# Mutating a nanobody against a phage tail assembly chaperone-like protein

The target is a phage tail assembly chaperone-like domain-containing protein from Chromobacterium, possibly just one domain of it.

Target sequence: MPFYQDKSGAIHFLSDSDIDNGGEKYLPSNCTKITDAQAAAIQNPQPTSSQLAEKARLQRDNFLVATQWLVQRHRDQIEIGAATTLSADQFKELQTYRQALRDVPAQNGFPASITWPAVPACAQEVE

Starting nanobody (VHH): QVQLVETGGGLVQAGGSLRLSCVASGGTYVIISMGWFRQAPGKERDFVAGINSLSGRTYYQDSVKGRFTISRDNAKNTVYLQMNSLKPEDTAVYYCKARAVRRDSPDPRYDVWGRGTLVTVSS

A model of the two together, with the target as the first chain:
């Protein structure tokens, strides 16, 4: 079943019956016949590099937001001299994770290929 | 505030299966974890299963391990509970719970509960 693209980029579809009845003469001038694959690509475009980058930064920011309370709790506990819920090693691991998140846009494959840092165990608890 | 809506409860015979869904919506938030709790008549609300929204790590009460599976669709802010090999003791109201962080609040972390969905398992 053929698809056609006009000068403005709009896609037109003619069934086999439409073609048998001379439907092609009703297309806008200068239409180009395109394959089904070409029509699908035009109707469902791949995201741009800019769109991928925006999505990735949003996801990175969500991970930072979701873990900020752990940082604040640890700092508050230190300030009042309380026993900390996270060990020093766990807190270092958490901050290392959060720094790796900040560095995501600097990865060589960004934004098309992203290596997300592993979530530390201290951020994976569920009540 | 995030709002949670459970669906999928109902009446099923022992040995049967049900799939519960919980959709989170509303407000500006980041979900840290979601989970399922249940309350049988005259009992306290008990943990059933949970999932960390960052890593996808899952947790189960011992009595449901191997029978229940929790999963998520982060794009839809939805968590699922697949319940197989159901027993009469699984009869309860099942509640969805989410722990979330507000983006613009000095008190960022909070819990929210759904209204619950009834699961009845007959002998």
């Amino acid at each position: 079943m053929p698809f056609y693209q006009d000068k403005s980029g709009a896609i037109h579809f003619l069934s086999d019956s439409d073609i048998d009845n001379g439907g092609e003469k009703y297309l806008p001038s200068n239409c180009t016949k395109i394959t089904d694959a070409q029509a699908a690509a035009i109707q469902n475009p791949q995201p741009t590099s800019s769109q991928l980058a925006e999505k990735a930064r949003l996801q990175r920011d969500n991970f930072l937001v979701a873990t900020q309370w752990l940082v604040q709790r640890h700092r508050d506990q230190i300030e009042i001299g309380a026993a900390t819920t996270l060990s020093a090693d766990q807190f270092k691991e958490l901050q290392t994770y959060r720094q790796a998140l900040r560095d995501v846009p600097a990865q060589n494959g960004f934004p098309a290929s992203i290596t997300w840092p592993a979530v530390p165990a201290c951020a994976q608890e569920v009540e | 505030q995030v709002q949670l809506v459970e669906t999928g409860g109902g009446l099923v015979q022992a040995g049967g299966s049900l799939r519960l869904s919980c959709v989170a919506s509303g407000g500006t938030y980041v979900i840290i974890s979601m989970g399922w709790f249940r309350q049988a008549p005259g009992k306290e609300r008990d943990f059933v299963a949970g999932i960390n929204s960052l890593s996808g790590r899952t947790y189960y009460q011992d009595s449901v391990k191997g029978r229940f599976t929790i999963s998520r669709d982060n794009a839809k802010n939805t968590v699922y509970l697949q319940m197989n090999s159901l027993k009469p003791e699984d009869t309860a109201v099942y509640y969805c719970k989410a722990r979330a962080v507000r983006r613009d609040s000095p008190d960022p972390r909070y819990d929210v509960w759904g209204r619950g969905t009834l699961v009845t398992v007959s002998s």

The target's site combines a helical surface, from N62 to R73, with loop residues V119 and A123 to E127 at the C-terminus. Numbering runs sequentially along each chain, without an antibody scheme. Nothing is measured in a lab: every structure is predicted, and each effect is judged from the modelled interface.

A script mutates the nanobody, and each variant is compared with the incumbent, the best design so far.

## K to V at position 97

Q: What does valine do at this CDR3 position?

A: It scores below the incumbent. K97 only grazes target E127, yet V97 leaves no reliable binding pose. Losing a positive charge near that glutamate may matter.

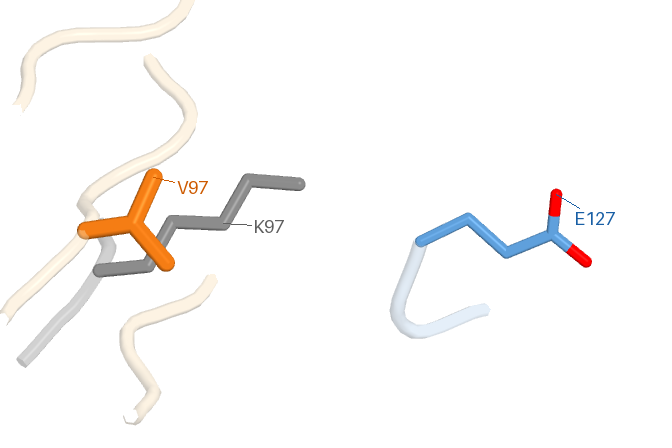
K to V at position 97 beside target E127, with the old side chain gray, the new one orange and the target blue. The close-ups each come from a single predicted structure, whose polar contacts are dashed; only those that persist from model to model count as bonds in the text.

## G to L at position 50, R to I at 99, R to Y at 109

Q: How do these more hydrophobic side chains fare?

A: They bring a predicted loss, with no dependable pose. In the incumbent, G50 in CDR2 brushes target V126, while in CDR3, R99 forms a salt bridge with target E127 and R109 lies against target W69. Losing the bridge is one possible cause.

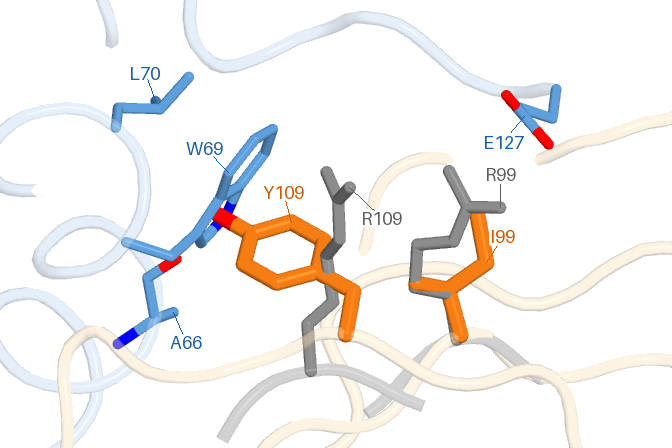
R to Y at 109 and R to I at 99, laid onto the earlier pose, with target A66, W69, L70 and E127.

## T to N at position 28, S to T at 33, S to T at 105

Q: What follows from these small polar exchanges?

A: The variant scores above the incumbent and replaces it. Positions 28 and 105 make no lasting contact before or after. In CDR1, S33 touches target V126, and the larger T33 also reaches E125, while binder Y59 loses its hydrogen bond to the target's Q124 backbone. No single mutation can be credited.

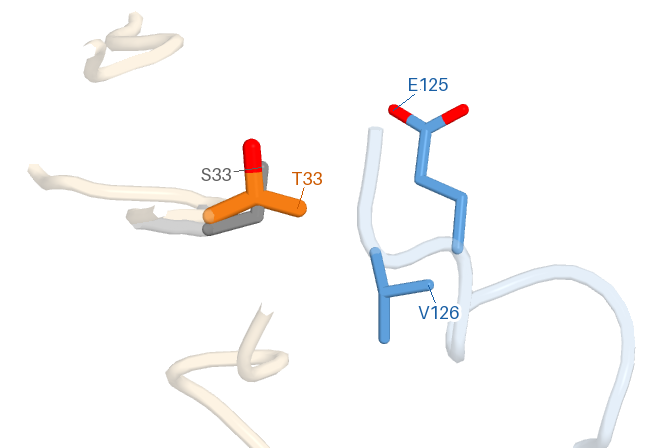
S to T at position 33, with target E125 and V126.

## I to W at position 51, Y to F at 59, R to W at 109

Q: How does this aromatic combination compare?

A: It scores far below the incumbent, and its placement is uncertain. Beforehand, I51 skims target V126, Y59 rests on it, and R109 meets target W69. The tryptophans may be too bulky, but their effects cannot be separated.

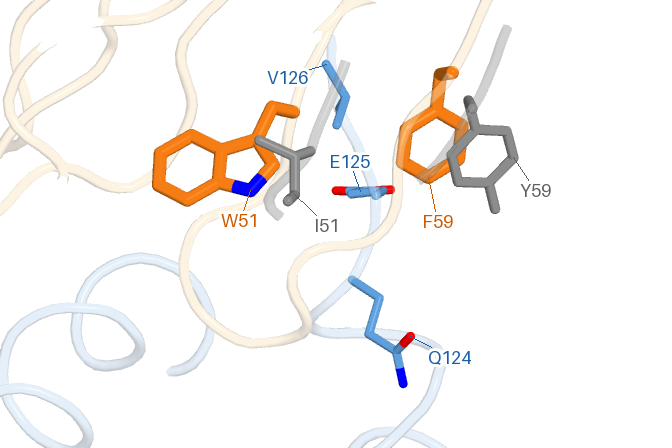
Y to F at 59 and I to W at 51, with target Q124, E125 and V126.

## G to T at position 50, Y to N at 59, R to N at 109

Q: What do compact polar residues do here?

A: The result is a large predicted loss, without a trustworthy pose. Threonine adds bulk beside target V126, while the asparagines shorten side chains that cover V126 and W69. Either crowding or lost packing could contribute.

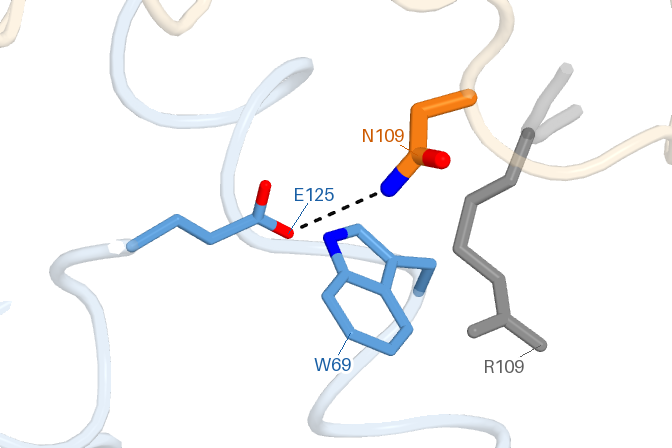
R to N at position 109, with target W69 and E125.

## N to D at position 52, L to I at 54, R to Q at 109

Q: What is the effect of these similarly sized replacements?

A: They are expected to reduce affinity sharply, and no convincing pose emerges. In the incumbent, N52 hydrogen-bonds to the target backbone at A123 and E125, L54 nestles against target F63, A66 and V119, and R109 contacts W69. Similar size does not preserve hydrogen bonding, branching or charge.

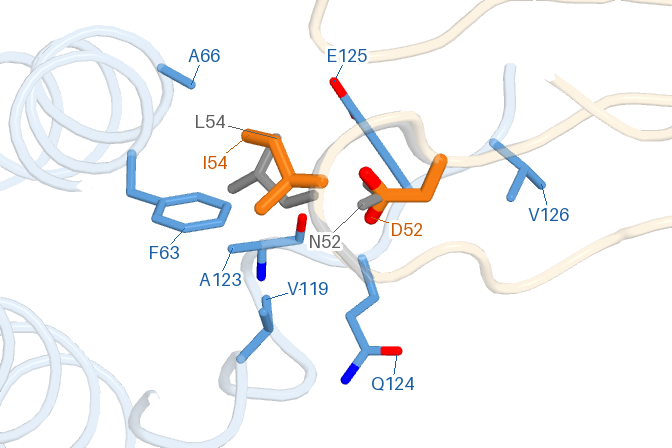
L to I at 54 and N to D at 52, laid onto the earlier pose, with target F63, A66, V119 and A123 to V126.

## P to E at position 108

Q: What happens when this CDR3 proline becomes glutamate?

A: A predicted gain makes this the new incumbent. P108 presses on target W69, which E108 hardly reaches. However, binder P106 now meets target Q68 and forms a backbone-to-backbone hydrogen bond with W69, and binder R57 shifts its packing from target Q124 to V126. Removing the rigid proline may let CDR3 settle against the helix.

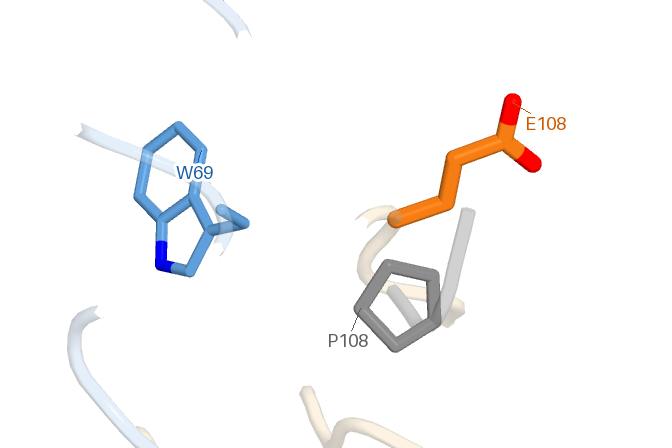
P to E at position 108, with target W69.

## T to S at position 33

Q: What does restoring serine do?

A: It scores about level, and the incumbent keeps T33. Serine holds target V126 but gives up E125. Binder Y59 regains its bond to the target's Q124 backbone as R57 loses one there. Threonine's extra methyl group appears dispensable in this setting.

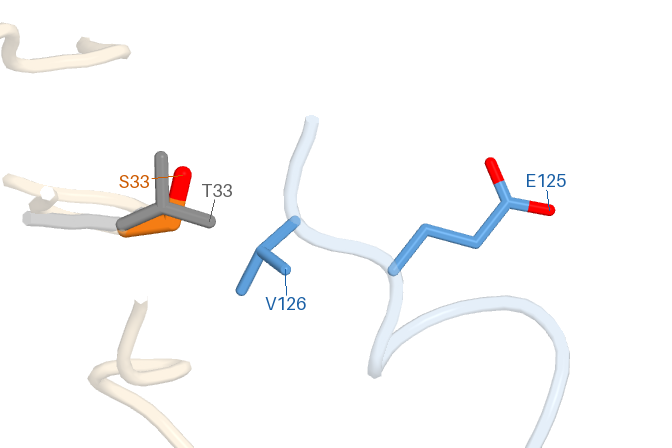
T to S at position 33, with target E125 and V126.

## V to G at position 30

Q: What comes of removing this CDR1 side chain?

A: The mutation is expected to reduce affinity. V30 sits against target N62, V65 and A66, which glycine only brushes, and binder R103 loses its hydrogen bond to N62. New contacts elsewhere apparently cannot replace valine's fit on the helix.

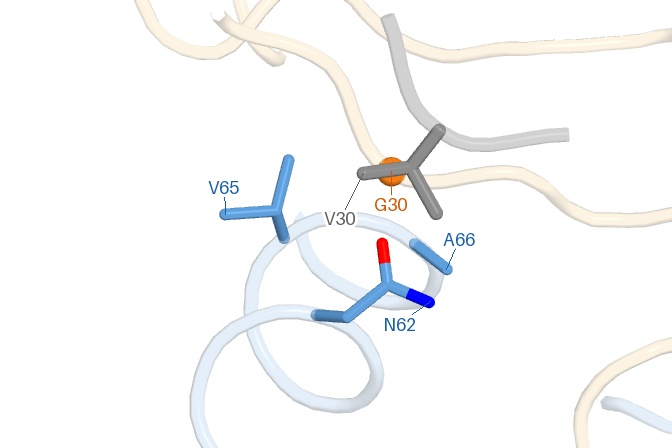
V to G at position 30, with target N62, V65 and A66.

## Y to R at position 59

Q: How does arginine compare with tyrosine in CDR2?

A: It scores above the incumbent and is carried forward. R59 keeps tyrosine's packing on target V126 and adds a hydrogen bond to the E127 backbone. A flexible polar side chain may suit this exposed tail, though the contacts alone do not establish the cause.

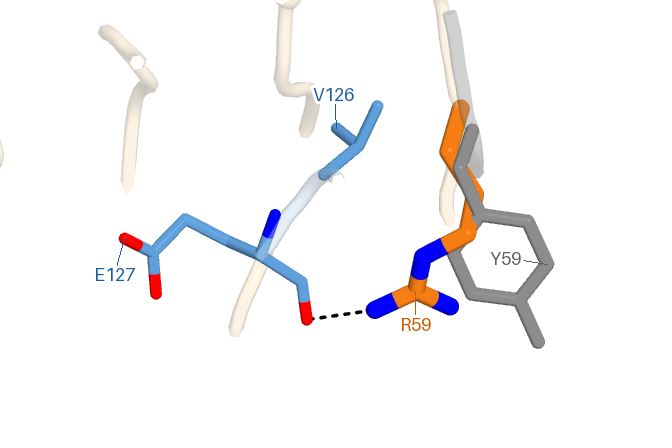
Y to R at position 59, with target V126 and E127.

## G to S at position 50, I to Y at 51, R to K at 103

Q: How does this CDR2 and CDR3 combination fare?

A: It falls far below the incumbent. Positions 50 and 51 lose their light touch on target V126, and K103 lacks arginine's hydrogen bond to target N62. Binder N52 also loses contact with target A123 and Q124, so both ends of the interface may be loosened.

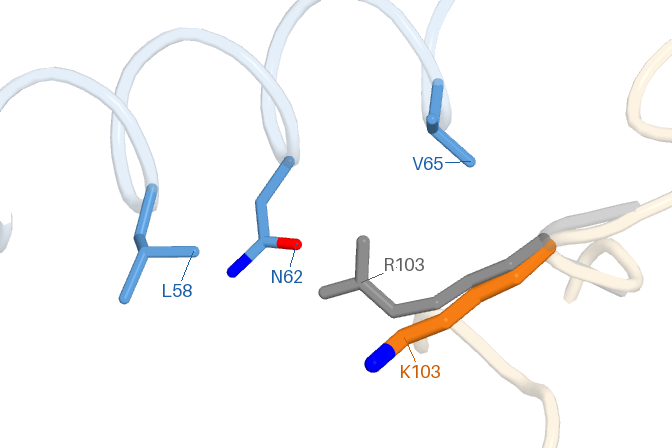
R to K at position 103, with target L58, N62 and V65.

## N to D at position 52

Q: What does aspartate do by itself?

A: It gives a large predicted loss. D52 still lies against target Q124, but the backbone hydrogen bonds to A123 and E125 disappear. Aspartate lacks asparagine's amide donor and brings negative charge to an acidic tail. This could also explain the earlier loss with D52.

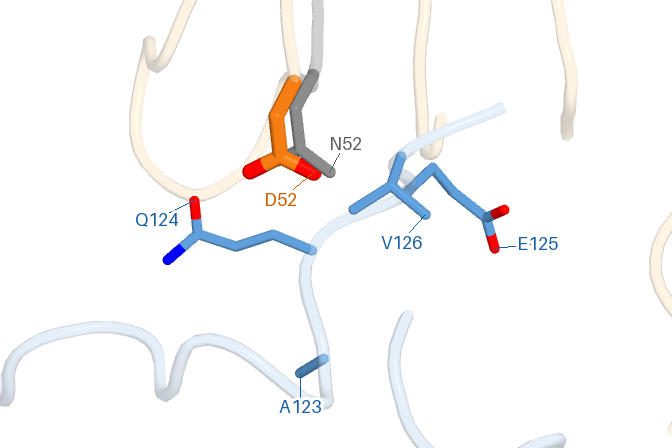
N to D at position 52, with target A123 to V126.

## V to M at position 30, R to F at 57, P to Y at 106

Q: What results from one mutation in each CDR?

A: The variant scores far below the incumbent. M30 keeps target N62 and A66 but loses V65. F57 and Y106 still meet target V126 and Q68 respectively, but the hydrogen bonds to the Q124 and W69 backbones are gone. Packing alone seems insufficient, though no mutation is isolated.

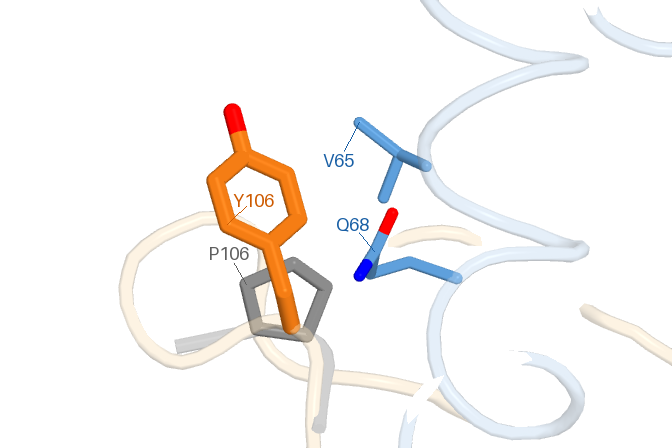
P to Y at position 106, with target V65 and Q68.

## I to Y at position 51, S to Y at 55, R to N at 102

Q: What do two CDR2 tyrosines and a CDR3 asparagine do?

A: Together they are expected to reduce affinity greatly. Y51 skims target V126 as isoleucine does, and N102 loses a faint contact with target V65. Y55 still covers target V119 and Q124 but lacks serine's hydrogen bond to Q124. Binder R59 gains a salt bridge with E127, so the contacts only partly explain the drop.

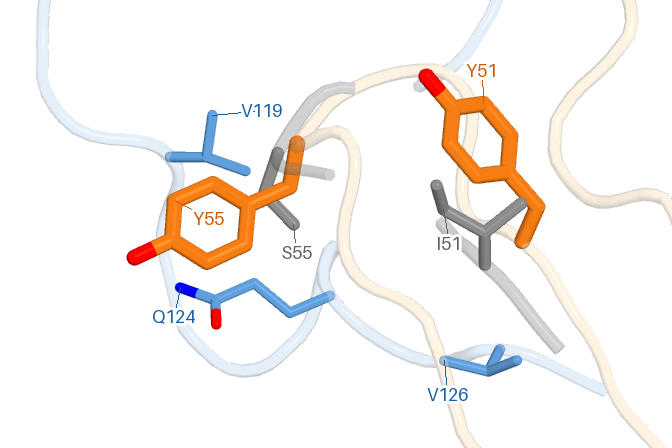
S to Y at 55 and I to Y at 51, with target V119, Q124 and V126.

## G to E at position 50

Q: How does glutamate behave in place of glycine?

A: The predicted loss is large. E50 loses glycine's slight contact with target V126, binder N52 loses both backbone hydrogen bonds, and framework F47 leaves target E127. Every variant replacing G50 scores lower, suggesting that the tail needs this space, though charge may also count here.

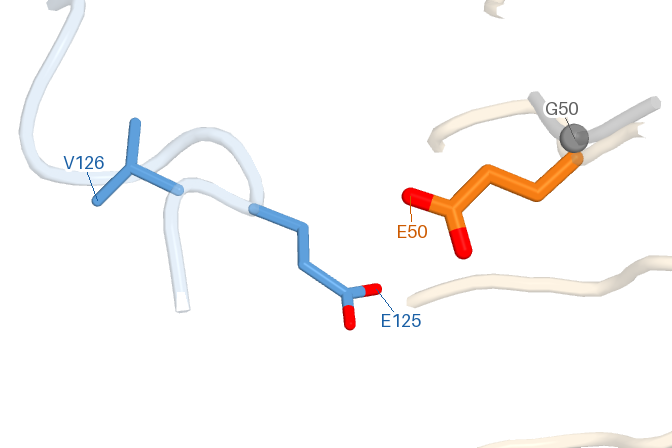
G to E at position 50, with target E125 and V126.

## R to D at position 59

Q: What does reversing this charge do?

A: The prediction is essentially unchanged, and R59 stays. D59 keeps the packing on target V126, but loses the E127 backbone bond and sits near that residue's like charge. Neither the bond nor the positive charge appears essential, and the contacts leave arginine's earlier gain unexplained.

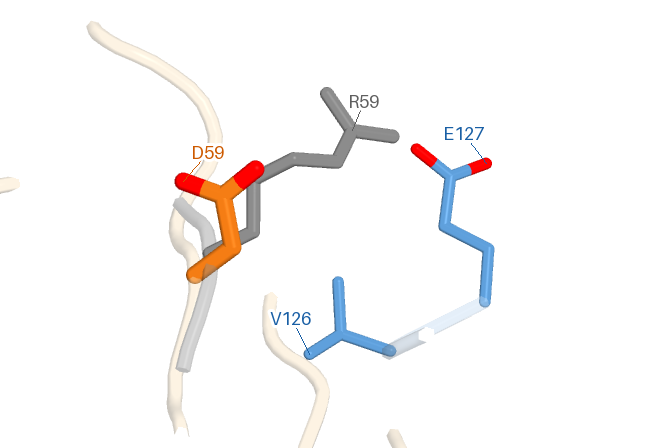
R to D at position 59, with target V126 and E127.

## The final design

The best design scores far above the start and has a confidently predicted interface. It carries T to N at 28, S to T at 33, Y to R at 59, S to T at 105 and P to E at 108.

Final sequence: QVQLVETGGGLVQAGGSLRLSCVASGGNYVIITMGWFRQAPGKERDFVAGINSLSGRTRYQDSVKGRFTISRDNAKNTVYLQMNSLKPEDTAVYYCKARAVRRDTPDERYDVWGRGTLVTVSS

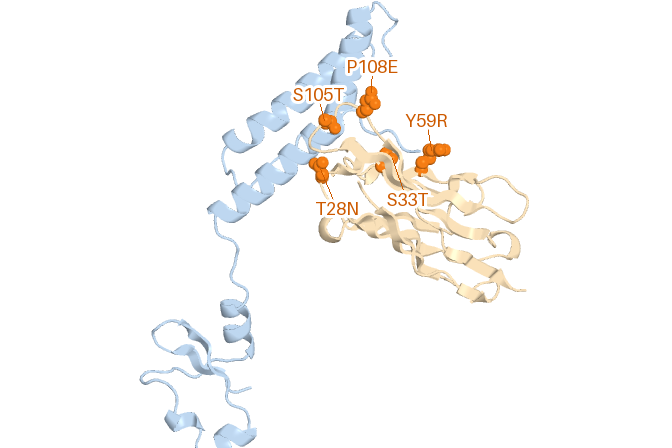
The final complex, with the target pale blue, the binder pale orange and side chains that differ from the start as orange spheres.

## What this target wants

Along the target's tail, the predictions favor an open space at binder G50 and an amide at N52 to bond with the backbone. Binder S55 and R57 hydrogen-bond to target Q124, while positive K97 and R99 pair with target E127, flanked by framework F37 and F47. Position 59 rests on target V126 and accepts either charge, and position 33 takes serine or threonine.

On the helical surface, the models favor compact hydrophobic packing from binder V30, alongside I32, L54 and V101. Binder R103 bonds to target N62, and glutamate rather than proline at 108 accompanies P106's backbone bond to target W69. Binder R109 meets target W69 and E125, but it is never mutated alone.

The predictions argue against glutamate at 50, aspartate at 52, glycine at 30 and valine at 97. Aromatic replacements at 51, 55, 57, 106 and 109 also look unfavorable, though that evidence comes only from combined mutations.